# A helical minibinder on the sheet of a SnoaL-like protein

The starting design is a 63-residue minibinder that lays two helices against the strands of a SnoaL-like domain-containing protein from Gammaproteobacteria.

Target sequence: MHKYQKLVAESFEVLFDANQSVDDVRPFFANNYTQWVDGKSLDYDGFFQHVVALKEVIATAHVEFIEFMVEGDTAADIHDVFVTKKNGETLHVRVIAFFTFENNQIASVREMTHLLEGNESDHDLGSRT

Starting binder: MSESILEELEQEYKKTEKKYERVEKLGSDSEASRQIKKWYEEKMEIIEQNMKLLRKRIKREKQ

This is the structural model for those sequences.
């Protein structure tokens, strides 16, 4: 497994671990981090507000990588996210994403999400703040 | 598996491109129209980067 795939995988594990704090996620991301998800842009501070919101809604989640392709300090992937919310509802989201990396941290993400199963009211869960 | 995913991405790209062209033909200059065009442009760019790297991977695996 490439070091950048490990970095992304570990960031997801910390993000979705109920025993890990929002601050435990911060080291995976560059201070100049930006993201674009389904038409919504966030910077570092906006992303970590999003992480707070996610940890309040999600009970458990896990990620399965379908493809992860690295070239230099960039990567493109396709992954599935399987979420169980604290209210017991579940969702299955497929993501296509493009990453950049700086200093072994995630520097940017651009992604499209596709809700495969779940409530349509959760369509924006990946970008909700 | 990689080849079937590539086919899915190509279909999604073509579908997105047709929607983009439809919005372009309307010629609207509204803020809403500009935001929709930008959304389609970003989606196509993300898909294109994925297909580019996936094609490189497929080529290496067949050598």
């Amino acid at each position: 497994m490439h070091k950048y795939q490990k970095l992304v995988a570990e960031s997801f594990e910390v993000l979705f671990d109920a025993n890990q704090s929002v601050d435990d996620v911060r080291p995976f991301f560059a201070n100049n981090y930006t993201q674009w998800v389904d038409g919504k842009s966030l910077d570092y501070d906006g992303f970590f507000q999003h992480v707070v919101a996610l940890k309040e809604v999600i009970a458990t989640a896990h990620v399965e990588f379908i493809e992860f392709m690295v070239e230099g300090d960039t990567a493109a992937d396709i992954h599935d996210v399987f979420v169980t919310k604290k209210n017991g509802e579940t969702l299955h989201v497929r993501v296509i994403a493009f990453f950049t990396f700086e200093n072994n941290q995630i520097a940017s993400v651009r992604e499209m999400t596709h809700l495969l199963e779940g409530n349509e009211s959760d369509h924006d869960l990946g970008s909700r703040t | 598996m990689s080849e079937s995913i590539l086919e899915e991405l190509e279909q999604e790209y073509k579908k997105t491109e047709k929607k983009y062209e439809r919005v372009e033909k309307l010629g609207s200059d509204s803020e809403a129209s500009r935001q929709i065009k930008k959304w389609y442009e970003e989606k196509m760019e993300i898909i294109e980067q994925n297909m580019k790297l996936l094609r490189k991977r497929i080529k290496r695996e067949k050598q």

Helix 2 makes most of the contacts, covering target Trp36, Met69, Ala76, Ile96, Phe98 and Met112 and forming salt bridges with target Glu67, Glu71 and Arg110. Helix 1 touches target Glu67.

Structures and outcomes here are computed, so a prediction rather than an assay settles every comparison. Each step makes replacements in the template, the best design so far. Replaced residues belong to the binder, and the residues they contact belong to the target.

## The central hydrophobic patch

Step 1 changes Trp39 to Thr, Asn50 to Val and Arg57 to Ala, all in helix 2. Trp39 rests on target Trp36 and Met112, Asn50 hydrogen-bonds to the Ala97 backbone, and Arg57 pairs with Glu67. Relative to the template, the variant is predicted to bind worse. It cannot be placed reliably, so the loss of these anchors is only a possible cause.

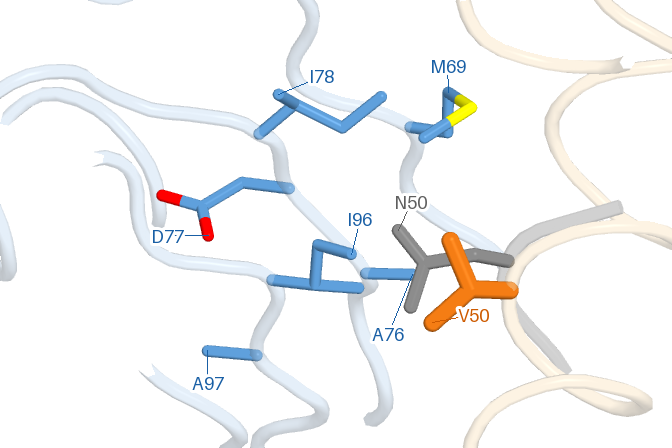
Asn50 to Val near target Ala76, Ile96 and Ala97, with the old side chain gray, the new one orange and target residues blue. These views use one predicted model apiece and draw its polar contacts as dashes; the text goes by what most predictions agree on, which may be fewer bonds.

Step 2 changes Glu12 to Tyr, Trp39 to Thr, Ile46 to Leu and Asn50 to Val. Glu12, in helix 1, has no steady partner, while Ile46 sits among target Trp36, Ile96 and Met112, between binder Trp39 and Asn50. The short version: far better predicted binding, and this becomes the template.

Tyr12 reaches target Ile96 and His114, Thr39 meets Gly39, Leu46 gains Phe98, and Val50 covers Ala76 and Ile96. Binder Glu8 now pairs with target Arg94 and binder Leu9 meets Ile96, although the salt bridges to target Arg110 go. Engaging helix 1 and burying more nonpolar surface probably explain the gain, but no single replacement can be credited.

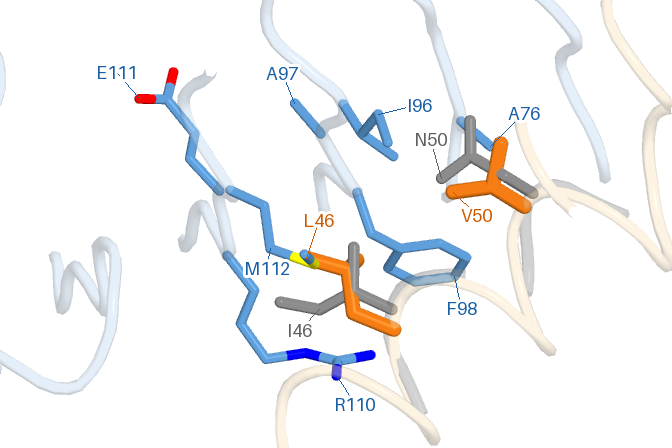
Ile46 to Leu and Asn50 to Val, with target Ala76, Ile96, Phe98 and Met112.

Step 3 changes Glu8 to Arg and Val50 to Glu. Glu8 pairs with target Arg94, and Val50 lies on Ala76 and Ile96. According to the prediction, the variant binds far worse than the template. No dependable pose emerges. Plausibly, Arg8 repels Arg94 and Glu50 forces a charge onto nonpolar surface.

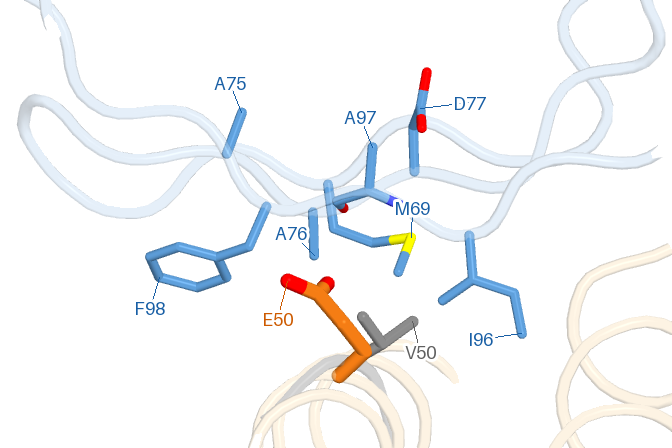
Val50 to Glu, overlaid on the template's pose, near target Ala76, Ile96 and Phe98.

Step 4 changes Tyr12 to Leu, Thr39 to Ser, Lys43 to Met and Ile47 to Lys. Tyr12 touches target Ile96 and His114, Thr39 touches Gly39, and Lys43 and Ile47 both meet Met112. This binder is predicted to underperform the template by a wide margin. Its placement is uncertain, but losing the aromatic ring and putting a charge at position 47 may both hurt.

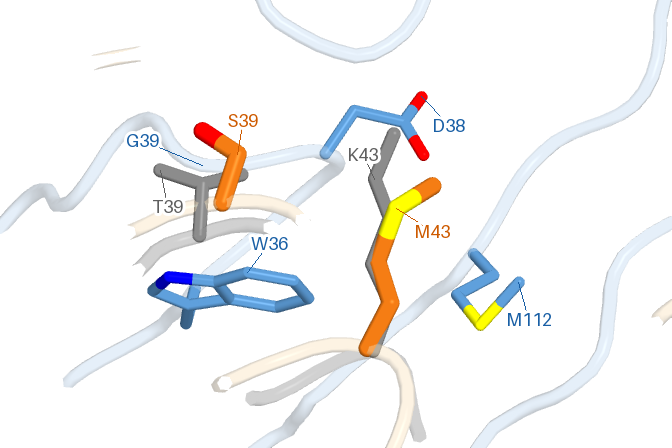
Lys43 to Met and Thr39 to Ser, with target Trp36, Asp38, Gly39 and Met112.

## The Glu67–Glu71 strand and its surroundings

Step 5 changes Thr39 to Ile, Leu53 to Ala, Leu54 to Tyr and Arg57 to Met. Thr39 meets target Gly39, Leu53 spans Met69, Glu71 and Ala76, and Leu54 and Arg57 engage Glu67 and Met69. Predicted affinity is reduced. Ile39 and Tyr54 keep the same partners, but Ala53 reaches only Met69 and Met57 cannot form the Glu67 salt bridge. A looser hold on this strand is a likely cause, and helix 1 also sheds contacts.

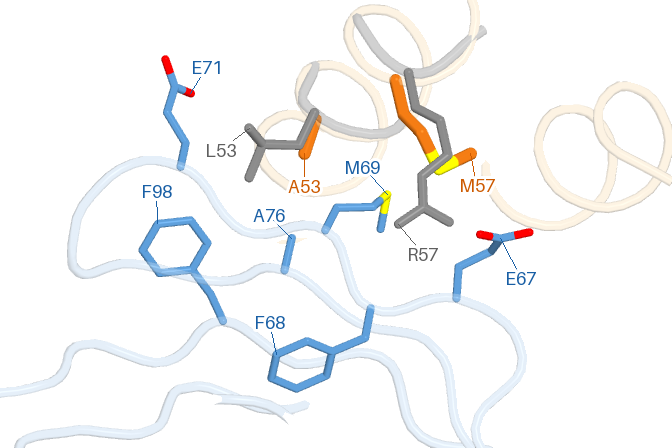
Leu53 to Ala and Arg57 to Met, with target Glu67, Met69, Glu71 and Ala76.

Step 6 changes Ile5 to Tyr, Leu46 to Glu and Leu54 to His. Ile5 lies against target Ile66 and Ile78, Leu46 against Phe98 and Arg110 through Met112, and Leu54 against Glu67 and Met69. Carrying these replacements, the binder is expected to bind far worse than the template. The prediction settles on no clear pose. Burying a carboxylate at position 46 may be costly even with target Arg110 nearby.

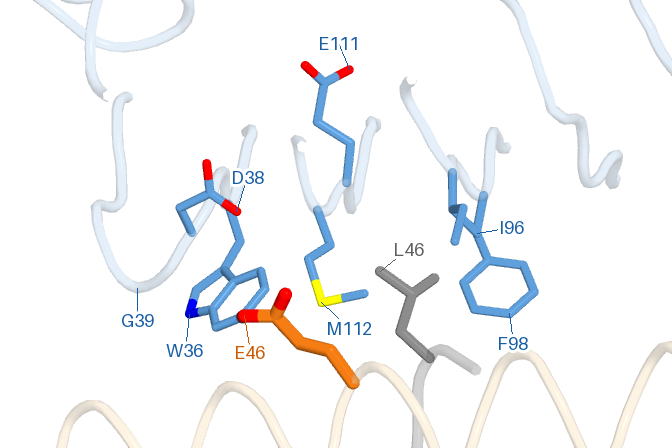
Leu46 to Glu, with target Trp36, Ile96, Phe98 and Met112.

Step 7 changes Gln49 to Asn and Arg57 to Lys. Gln49 touches target Phe98 and hydrogen-bonds to Arg110, while Arg57 engages Glu67, Met69 and the Phe68 backbone. The variant is predicted to bind about the same as the template, which stays. Asn49 keeps Phe98, and Lys57 keeps Met69 and the Glu67 salt bridge. The hydrogen bonds to Arg110 and Phe68 disappear, suggesting that they contribute little.

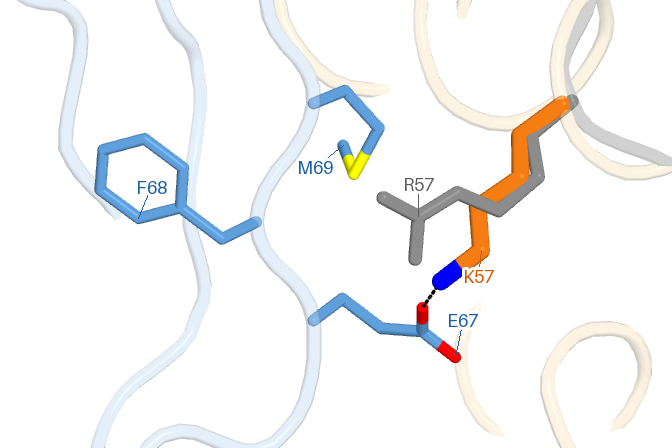
Arg57 to Lys beside target Glu67, Phe68 and Met69.

## Target Trp36 and the adjoining loop

Step 8 changes Lys25 to Asn, Lys43 to Gln and Glu45 to Ala. Only Lys43 has steady partners: target Trp36, Asp38 and Met112. In short, no change in binding is expected, and the template stays. Gln43 hydrogen-bonds to Asp38 and retains the other partners, Ala45 grazes Arg110, and Asn25 makes no lasting contact. Largely unchanged packing may account for the result.

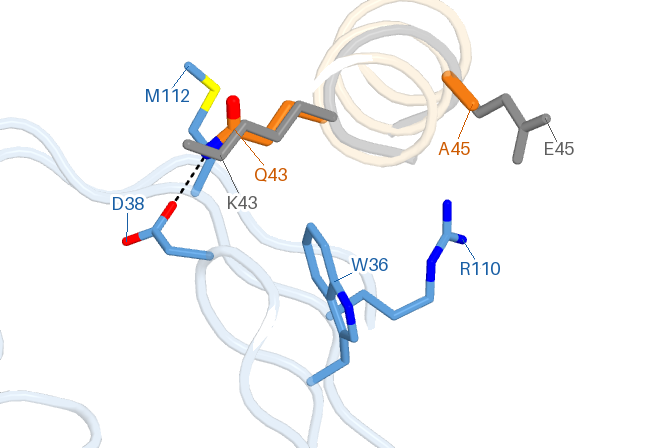
Lys43 to Gln and Glu45 to Ala, with target Trp36, Asp38, Arg110 and Met112.

Step 9 changes Glu42 to Val and Lys43 to Tyr. Both old residues lean on target Trp36, and Glu42 also hydrogen-bonds to it. The prediction has this variant binding far worse than the template. Val42 loses that bond, while Tyr43 keeps the lysine's partners and hydrogen-bonds to Asp38. Binder Leu46 loses target Glu111 and Met112, so the bulky ring may lever the helix out of its seat.

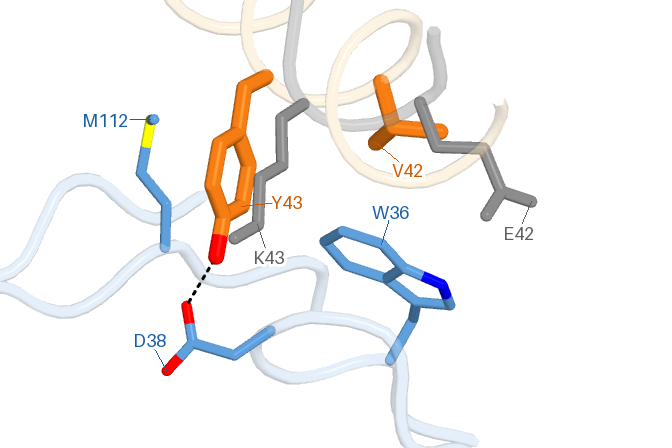
Lys43 to Tyr and Glu42 to Val, with target Trp36, Asp38 and Met112.

Step 10 changes Ala32 to Arg and Lys43 to Gln. Ala32, in helix 2, has no steady partner, and Lys43 meets target Trp36, Asp38 and Met112. This binder is predicted to outperform the template and takes its place. Gln43 again hydrogen-bonds to Asp38, while Arg32 finds no lasting contact. Since Gln43 also appears in the neutral step 8, the contacts do not fully explain the gain.

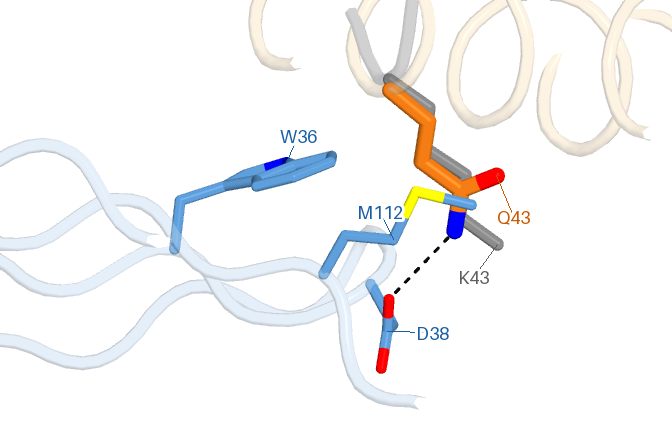
Lys43 to Gln among target Trp36, Asp38 and Met112.

## Across the sheet and its charged rim

Step 11 changes Thr16 to Ile, Leu46 to Ile and Leu54 to Phe. Thr16 only brushes target Met112, Leu46 sits by Phe98 and Met112, and Leu54 lies on Glu67 and Met69. Modelled affinity is sharply reduced. Ile16 settles on Met112, Ile46 leaves it and gains Trp36 and Ile96, and Phe54 reaches Ile78, which binder Ile5 loses. The new shapes may disturb the fit of both helices despite adding contacts.

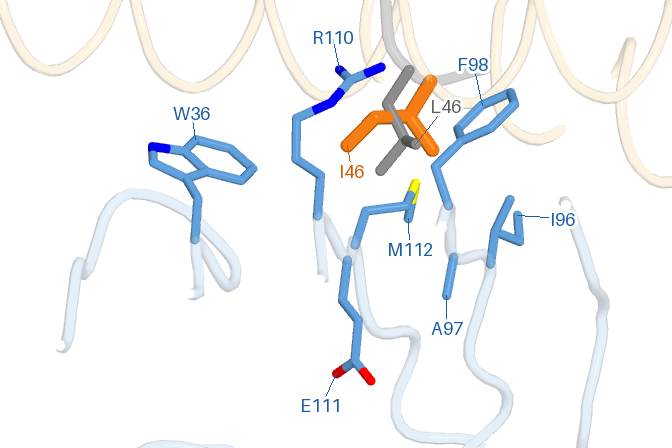
Leu46 to Ile, with target Trp36, Ile96, Phe98 and Met112.

Step 12 changes Ser2 to Thr, Glu8 to Arg, Leu46 to Ile and Leu53 to Phe. Ser2 hydrogen-bonds to target Glu67, Glu8 pairs with Arg94, Leu46 touches Phe98 and Met112, and Leu53 covers Met69, Glu71 and Ala76. With these replacements, the binder is expected to bind worse than the template. Phe53 adds Ala75 and Phe98, but Thr2 lets go, Arg8 faces the positive Arg94, and Ile46 loses Phe98 and Met112. Repulsion and poorer central packing plausibly outweigh the added surface.

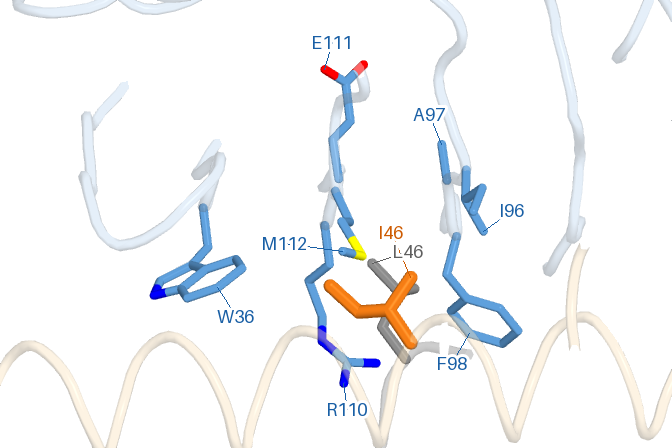
Leu46 to Ile near target Ile96, Phe98, Arg110 and Met112.

Step 13 changes Tyr12 to Ala, Gln49 to Met and Leu53 to Trp. Tyr12 covers target Ile96 and His114, Gln49 meets Phe98 and Arg110, and Leu53 rests on Met69, Glu71 and Ala76. Compared with the template, the variant is predicted to bind worse. Ala12 falls short of the target, Met49 keeps only Phe98, and Trp53 spreads widely. That spread apparently cannot offset the missing tyrosine and other lost contacts.

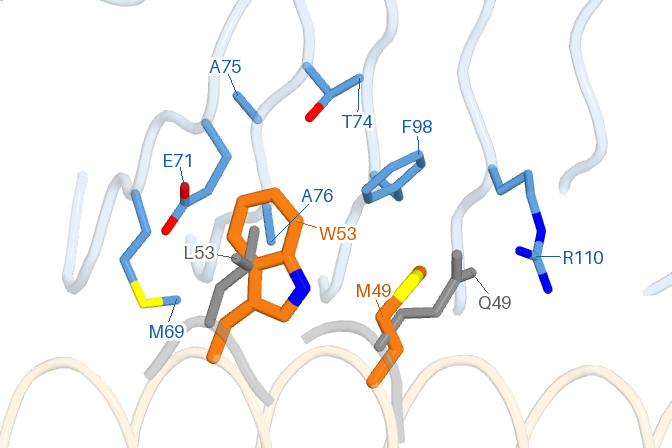
Leu53 to Trp and Gln49 to Met, with target Met69, Glu71, Phe98 and Arg110.

Step 14 changes Thr39 to Ile, Glu42 to Lys and Gln43 to Glu. Thr39 touches target Asp38 and Gly39, Glu42 hydrogen-bonds to Trp36, and Gln43 to Asp38. The upshot is far worse predicted binding. All three new residues touch Trp36, but both hydrogen bonds vanish. Glu43 sits close to the negative Asp38, making repulsion a probable contributor.

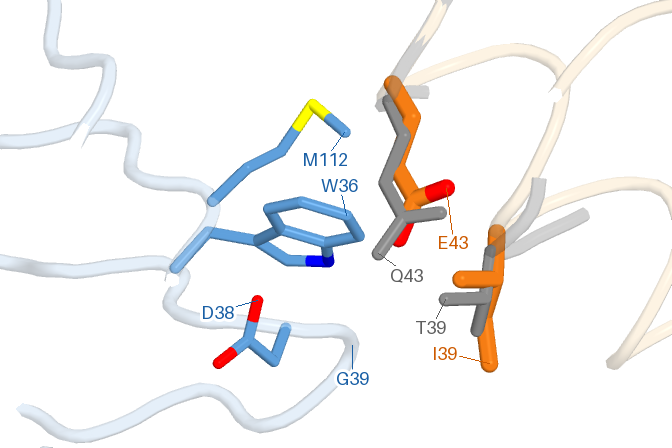
Gln43 to Glu and Thr39 to Ile, with target Trp36, Asp38, Gly39 and Met112.

Step 15 changes Met1 to Ser, Ile47 to Leu and Gln49 to Asp. The terminal Met1 has no steady partner, Ile47 touches target Met112, and Gln49 meets Phe98 and Arg110. According to the prediction, the variant binds better, and it becomes the template. Ser1 grazes Glu67, Leu47 adds Ile96, and Asp49 forms a salt bridge with Arg110 while keeping Phe98. Fuller packing and complementary charge may both help.

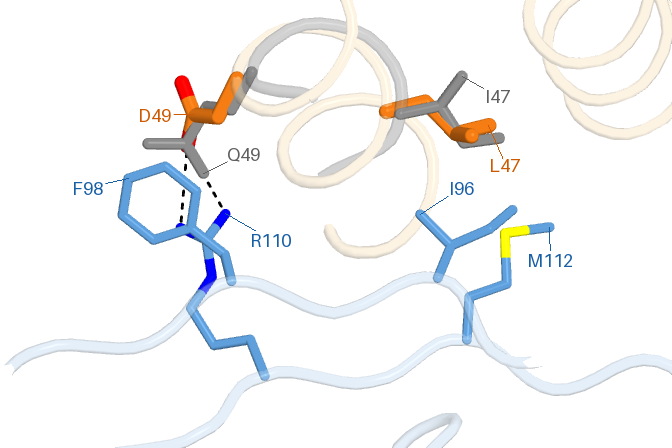
Gln49 to Asp and Ile47 to Leu, with target Ile96, Phe98, Arg110 and Met112.

Step 16 changes Ser2 to Lys and Glu42 to Gly. Ser2 hydrogen-bonds to target Glu67, and Glu42 to Trp36. This binder is predicted to perform like the template, which stays. Gly42 hardly reaches Trp36, Lys2 takes over the Glu67 salt bridge from binder Arg57, and binder Arg60 pairs with target Glu71. Gains and losses may simply cancel.

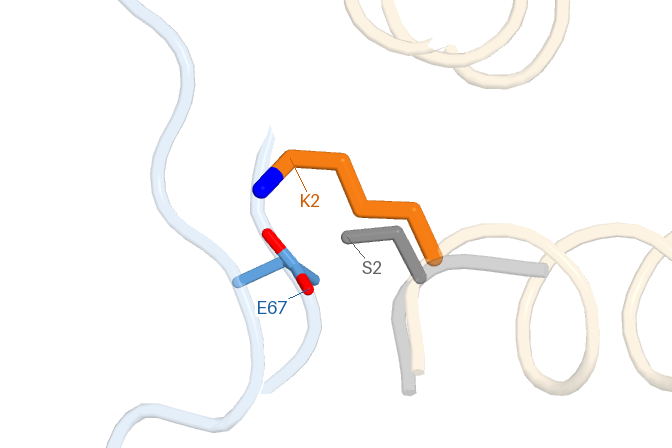
Ser2 to Lys beside target Glu67.

Step 17 changes Ile5 to Gln, Leu9 to Met, Leu47 to Pro and Arg57 to Leu. Ile5 and Leu9 share target Ile78, Leu47 covers Ile96 and Met112, and Arg57 pairs with Glu67. Computed affinity is greatly reduced. No reliable pose is available, but proline likely distorts helix 2, while Gln5 brings polarity to a nonpolar site and Leu57 removes a charge.

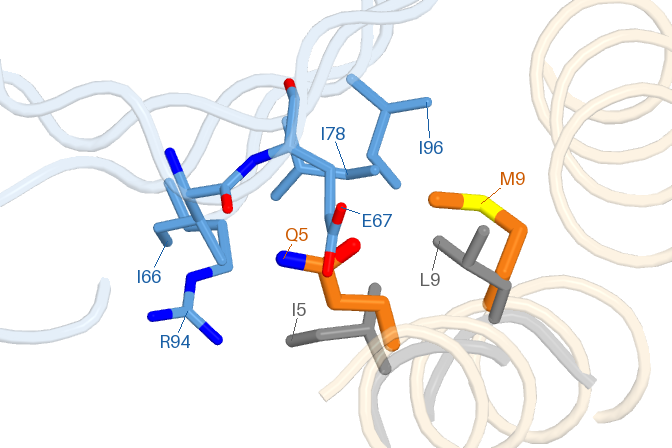
Ile5 to Gln and Leu9 to Met, overlaid on the template's pose, near target Ile66, Ile78 and Ile96.

## The whole interface

The best design comes from step 15 and also carries the replacements of steps 2 and 10. It is predicted to bind far better than the start, with a confidently modelled interface.

Final binder: SSESILEELEQYYKKTEKKYERVEKLGSDSERSRQIKKTYEEQMELLEDVMKLLRKRIKREKQ

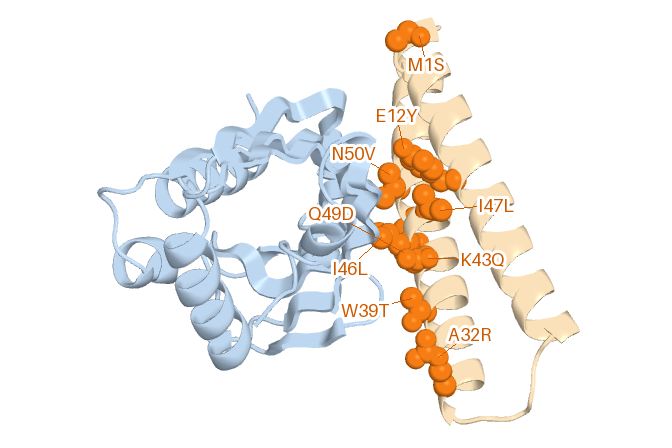
The final complex, with the target pale blue, the binder pale orange and side chains that differ from the start as orange spheres.

The predictions favor a binder that covers the sheet with both helices. Helix 1 contributes aliphatic Ile5 and Leu9 around target Ile78, and aromatic Tyr12 over Ile96 and His114. Helix 2 contributes moderately sized hydrophobic residues: valine at 50 and leucine at 46, 47, 53 and 54.

At the rim they favor complementary chemistry: acids at binder positions 8 and 49 for target Arg94 and Arg110, bases at 56 and 57 for target Glu71 and Glu67, and a slim hydrogen-bond donor such as glutamine at 43 for target Asp38.

The predictions disfavor variants with charges at binder positions 46, 47 or 50, proline within helix 2, like charges facing target Arg94 or Asp38, or loss of the Tyr12 ring. Isoleucine at 46 and aromatics at 5, 43, 53 or 54 also accompany weaker predicted binding. Because every step combines replacements, each of these preferences remains an inference.